# Shaping a minibinder for a Herpetosiphon polyketide cyclase/dehydrase

The target is a polyketide cyclase/dehydrase from Herpetosiphon, or possibly one domain of it. Its binding site is a largely hydrophobic surface where strands and loops meet a helical stretch.

Target sequence: MPIGQVAFVNHCDIAAPRELCFRYISDFTHDPEWWLPVTSSQRICGQGLGAIYEQVASVGVLHFSSLIEITAYHPEQSMAFTITSHGVMHCQVQYDFSDHGGITTFTMSSTISFLPMWIRLIAPIFKGLLIQQVTSHFAILKQQIEMLAAVEA

Starting binder, 90 residues: MEESKKQLELLAELLEELFEVPFEELSKYGSEKQLKEFFKSVYAFLPFLAMFYPDKEEQEPIIKLYEKFKKYEKKYKKKFKKKDKKKEKK

Computed backbone of the complex, before any changes:
Amino acid sequence: MPIGQVAFVNHCDIAAPRELCFRYISDFTHDPEWWLPVTSSQRICGQGLGAIYEQVASVGVLHFSSLIEITAYHPEQSMAFTITSHGVMHCQVQYDFSDHGGITTFTMSSTISFLPMWIRLIAPIFKGLLIQQVTSHFAILKQQIEMLAAVEA
Amino acid sequence: MEESKKQLELLAELLEELFEVPFEELSKYGSEKQLKEFFKSVYAFLPFLAMFYPDKEEQEPIIKLYEKFKKYEKKYKKKFKKKDKKKEKK
């Protein structure tokens, strides 16, 4: 693992069909519904593999802009994408979906590389907090998808 | 009391200390370019970190830290302008 690279895995079990989970999660325009600081998420070109989205997260007067590019796309099974923001960070993310008895296990594997040297040196200090906060967002995601499943059922 | 807010307040205090060391070194021995790059890094990293926290009250310590470093940058821009004028007159 390169110095300053942060890698972690999060998962949650969602009481919904794998197809619904994939359809909702793979469409990044839904991100504001479960990753609440994201205020804007728009597909700017492409569909599926190679699609590009532009996102903005807003925190008070602070704004975080990023581009998402889908780099692997296997409907209902898995996908991969990158997130980049103004030469500060590059993130590679893998989504995996598995079905067990009508419950979908959603797994997010993230690798974050920071370009500024001083951030790279302190990255291990905040890794655990990042993992914790992703888990908090997953609780919202689970609620959103399970409500959709109840309506479609 | 919300544990995530207390954890974030402790993180912001730690980040303030960790940022002040390189800031002091760059302000004493660094170039204007190096200090500008440091501030760019701070301004990119703090919003990135803050977006992981969905509650606005939990985000506040990071916002305050951002504003503190904006004030530091203004102070040092004036300092470098004075330093440049001195060099030109020598």

Every structure here is computed, and every binding verdict comes from assessing those models rather than from measurement. Each candidate is built on the best design so far, the parent, and compared with it. Target residues are always labelled as such; all others belong to the binder.

## The loops facing the target's helices

Q: Where does the candidate with Q7M and P54L land relative to the parent?

A: Above it, in the prediction. M7 lies against target L129, as Q7 did. In the loop after helix 2, P54 reached only target H137, whereas leucine also meets target L36, S136 and I140. That broader hydrophobic fit is a plausible cause, though neither substitution is tested alone. Both carry forward.

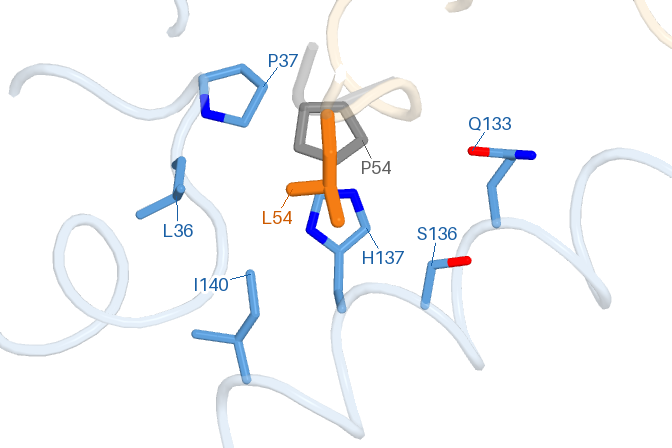
P54L beside target L36, S136, H137 and I140, with the old side chain gray, the new one orange and target residues blue. These views use one predicted model apiece and draw its polar contacts as dashes; only those that persist from model to model count as bonds in the text.

Q: Is Y53F a stronger binder, a weaker one, or no change?

A: A stronger binder, as modelled. Tyrosine at this loop position touches target L129 and Q133, while phenylalanine keeps only the latter. The contacts don't explain the gain, though shedding a hydroxyl may make the ring easier to bury. Y53F joins the parent.

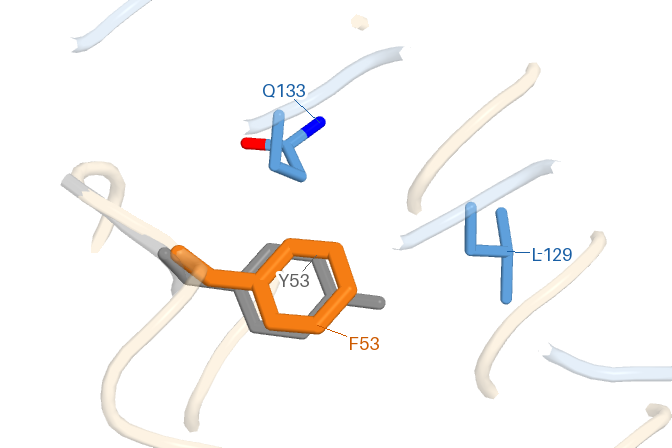
Y53F with target L129 and Q133.

## The end of helix 2

Q: Could you tell me whether A50L improves affinity?

A: No, predicted affinity drops sharply. Both side chains rest on target V59, so the extra bulk finds no new partner. Meanwhile, P47 and I63 lose target L62, and M51 stops packing against target W35. Leucine probably props apart surfaces that alanine lets close. A50 stays.

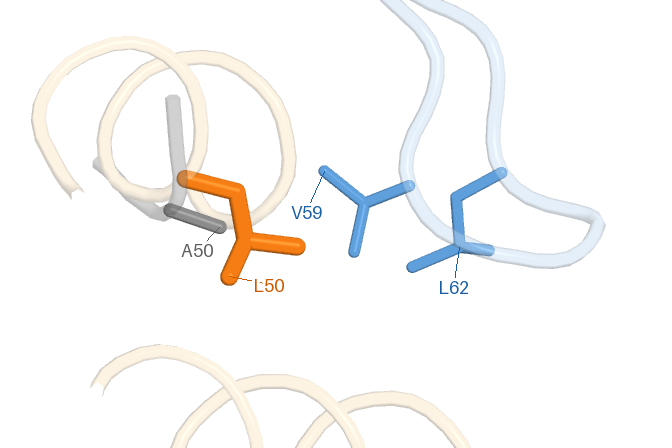
A50L near target V59 and L62.

Q: What is the effect of L14F with P47V on binding?

A: Negative, and strongly so in the model. In helix 1, position 14 trades a glancing contact with target I125 for one with target W118. In helix 2, valine keeps proline's contacts with target L62 and F64 but misses target H63. F48 also loses target F64, and I63 loses target L62. The fit against the strands seems disturbed, but either substitution could be responsible, and neither is kept.

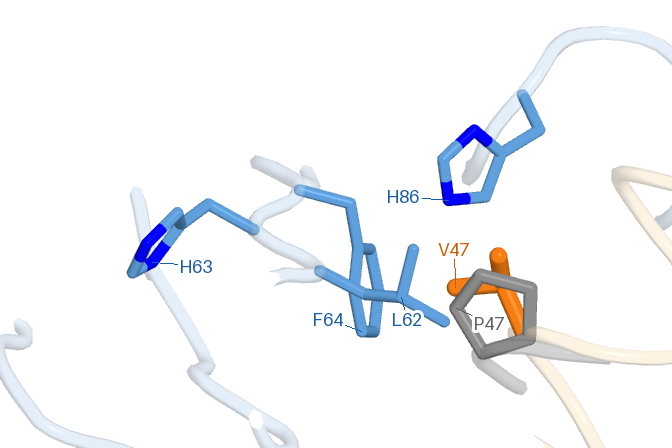
P47V with target L62, H63 and F64.

Q: Does F52L make the binder less effective?

A: Yes, it is predicted to be less effective. F52 sits among target W35, L130, Q133 and V134, with a backbone hydrogen bond to target H137. With leucine the pose shifts, and the side chain meets target F126, L129 and L130 instead. M51 also loses its backbone hydrogen bond to target W35. The large, flat ring seems to hold this end of the helix in place, and F52 remains.

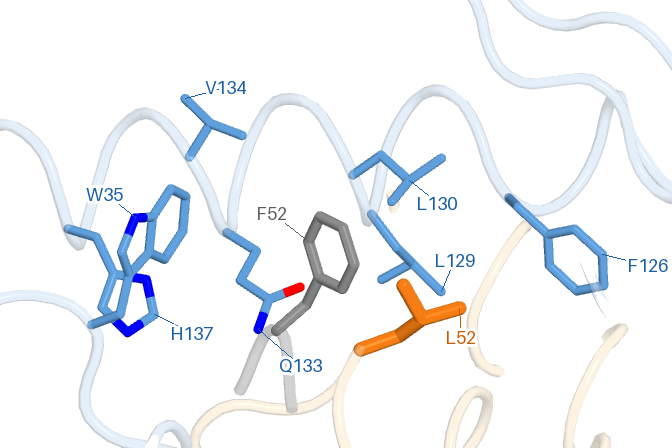
F52L amid target W35, F126, L129, L130, Q133, V134 and H137.

## The N-terminal loop and position 51

Q: What do M7K and L11K together do to binding?

A: They greatly strengthen predicted binding. M7 lay against target L129 and L11 against target I125; now K7 just grazes target Q132 and K11 has no stable partner. Their neighbours take over: L8 settles on target G128 and makes a backbone hydrogen bond to target Q132, while L10 covers target L129. Lysines prefer water, so the pair may turn the loop to present its other leucines. Both enter the parent.

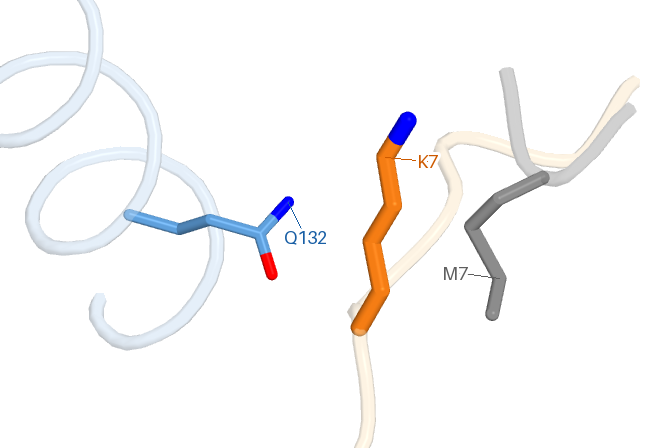
M7K near target Q132, with the old binder laid onto the new pose.

Q: Where does S4T with M51Q land against this parent?

A: About on par, by the computed ranking. Neither serine nor threonine at loop position 4 holds on to the target. In helix 2, Q51 keeps methionine's packing on target A57 and F64 and its backbone hydrogen bond to target W35, adding packing and another hydrogen bond to that tryptophan. The extra contacts bring no clear gain, so the parent stands.

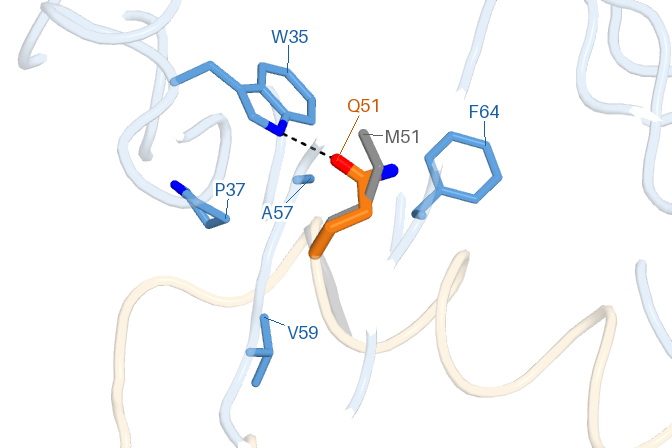
M51Q, from the paired candidate, with target W35, A57, V59 and F64.

Q: Which bin takes M51Q alone: stronger, weaker or no change?

A: No real change is predicted. Glutamine again preserves methionine's contacts and adds a hydrogen bond to target W35. That bond may only repay the cost of pulling a polar amide out of water. The parent keeps M51.

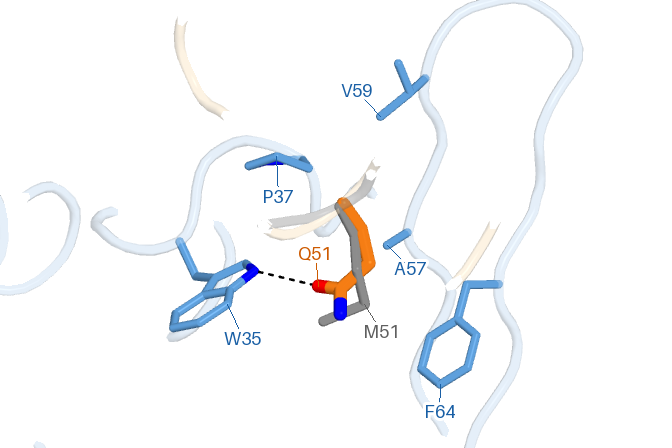
M51Q on its own, with target W35, A57, V59 and F64.

Q: And does S4T alone improve affinity?

A: No, modelled affinity is steady. Position 4 has no lasting target contact before or after, so threonine's extra methyl group presumably has nothing to press against. S4 stays.

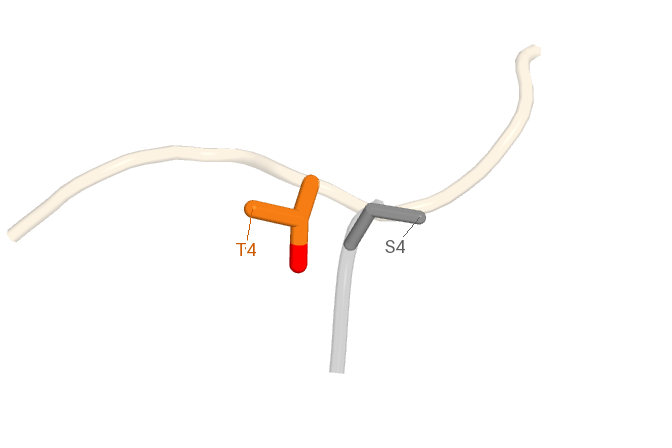
S4T, with no target residue close enough to draw.

## The helical core and its flanks

Q: How does K40Y with P47A affect binding?

A: Negatively, by a wide predicted margin. K40 in helix 2 had no stable partner, whereas tyrosine packs on target V88 and hydrogen-bonds to the backbone of target H86. A47 keeps proline's contact with target L62 and adds target F64. Farther away, however, L8 and L10 lose their hold on target G128, L129 and Q132, and K11 moves onto target I125 and F126. That rearrangement may outweigh the local gains. The pair is dropped.

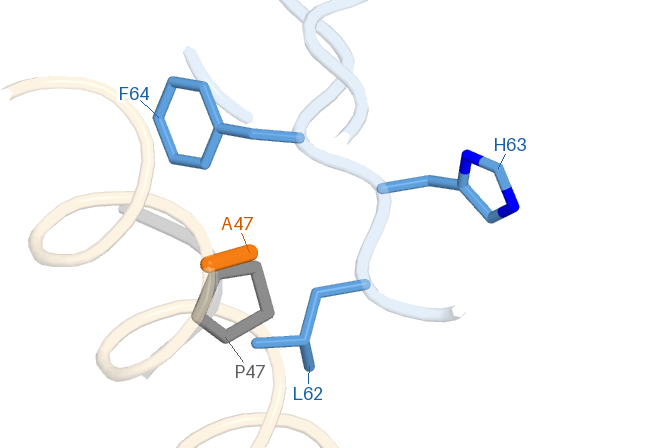
P47A, from the paired candidate, with target L62, H63 and F64.

Q: Do F45I and I62M leave the binder less effective?

A: Yes, far less effective in the prediction. F45 in helix 2 spans target F114, I119 and F126, but the shorter isoleucine misses target F126. Position 62 in helix 3 only brushes target L62 with either side chain. L8 also loses its grip. Breaking up the aromatic cluster is a likely cause, though I62M may contribute. Neither carries forward.

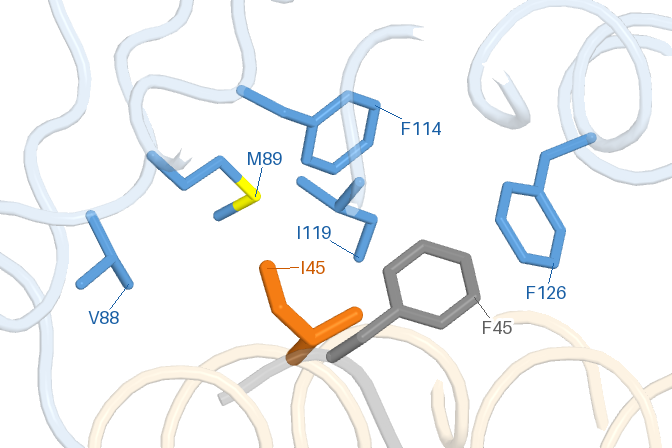
F45I with target V88, M89, F114, I119 and F126.

Q: What does L8S with I62M do to binding?

A: It weakens computed binding severely. Serine gives up leucine's packing on target G128 and L129 and its backbone hydrogen bond to target Q132, bonding to target Q133 instead. M62 again just skims target L62. In helix 1, L14, L18 and F19 lose contacts with target I125, W118 and I119, respectively. L8 may therefore pin this whole flank, although I62M clouds the attribution. The parent is unchanged.

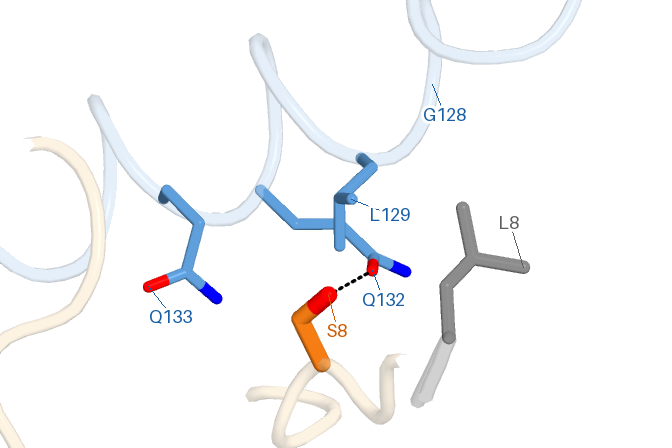
L8S near target G128, L129, Q132 and Q133.

Q: Where does P22V land relative to the parent?

A: Far below it, as modelled. P22 in helix 1 rests against target W118, a common pairing of proline with an aromatic ring, while valine makes no lasting contact. L8 and L10 also let go as K11 moves onto the target. Proline may supply both local packing and a backbone shape that positions the flank, and it stays.

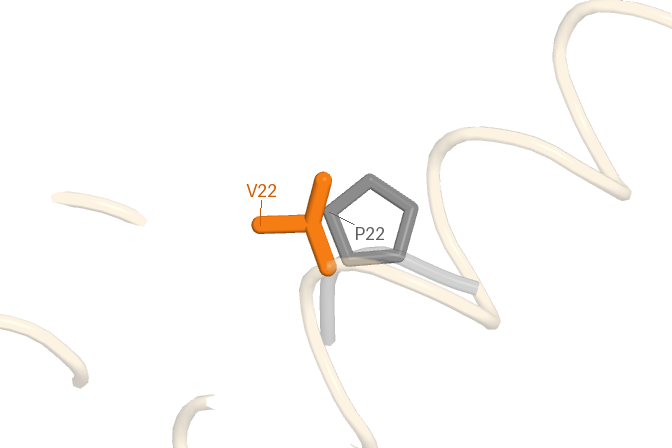
P22V, with the old binder laid onto the new pose and no target residue close enough to draw.

Q: Is P47A by itself stronger, weaker or no change?

A: Much weaker, the prediction says. Alanine again adds target F64 to proline's contact with target L62, and again L8 and L10 lose their hold. P47A thus does harm without K40Y. Since the valine candidate also fared badly, proline's ring may set the geometry of helix 2. P47 is retained.

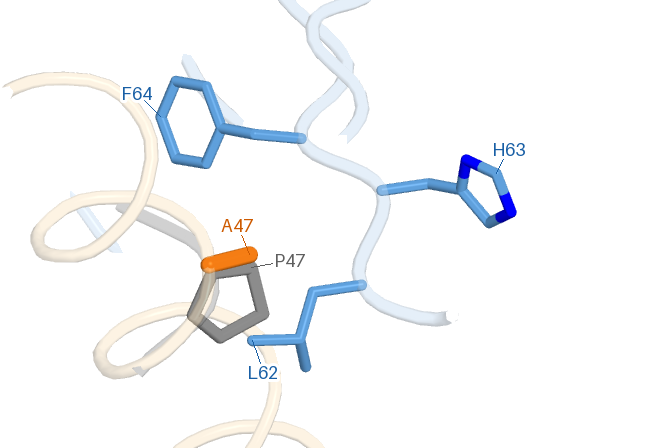
P47A on its own, with target L62, H63 and F64.

## Helix 3 and its partners

Q: Could you tell me whether E9M with E67L improves affinity?

A: No, expected affinity holds about steady. Loop position 9 only grazes target L129 either way. In helix 3, L67 packs on target V61, which glutamate hardly reached, but Y66 loses that same contact. One hydrophobic contact appears simply to replace another, and the parent stands.

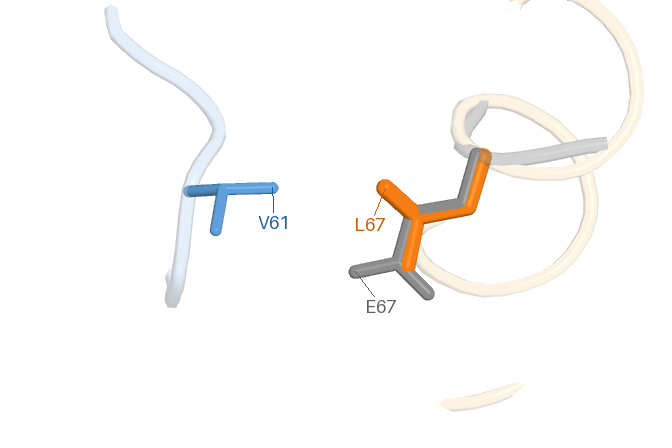
E67L beside target V61.

Q: What is the effect of S41Y with I63K?

A: Negative, heavily so in the prediction. In the parent, S41 in helix 2 sits against target I119, and I63 in helix 3 against target V59. The candidate has no reliable pose, so its contacts cannot be read. Tyrosine may crowd a tight spot, or lysine may bring charge to a greasy one. Neither is kept.

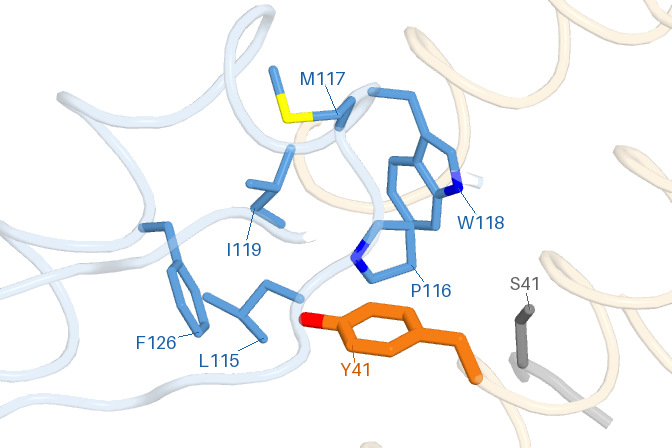
S41Y near target P116, W118, I119 and F126, in an uncertain pose.

## The whole interface

The best design carries Q7K, L11K, Y53F and P54L. It ranks far above the start in predicted binding, with a confidently modelled interface.

Final sequence: MEESKKKLELKAELLEELFEVPFEELSKYGSEKQLKEFFKSVYAFLPFLAMFFLDKEEQEPIIKLYEKFKKYEKKYKKKFKKKDKKKEKK

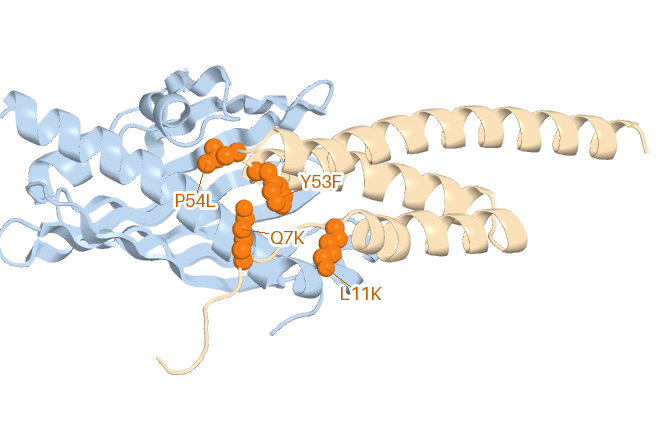
The final complex, with the target pale blue, the binder pale orange and side chains that differ from the start as orange spheres.

The predictions favor a hydrophobic, aromatic face on helix 2: F45 against target F114, I119 and F126, F48 against target F64 and M89, and F52 beside target W35. Just beyond it, they favor phenylalanine at 53 and, tested only alongside Q7M, leucine at 54 reaching target L36 and I140. On the other flank, they favor leucines at 8 and 10 on target L129, paired lysines at 7 and 11, and F19 and P22 against target W118.

Position 50 is best left small, and position 51 accepts methionine or glutamine. The models argue against replacing either proline at 22 or 47, shrinking F52, or combining bulk at 41 with charge at 63. Above all, they warn against judging a substitution by its local gains, since new contacts can coincide with a lost grip on the far side of the interface.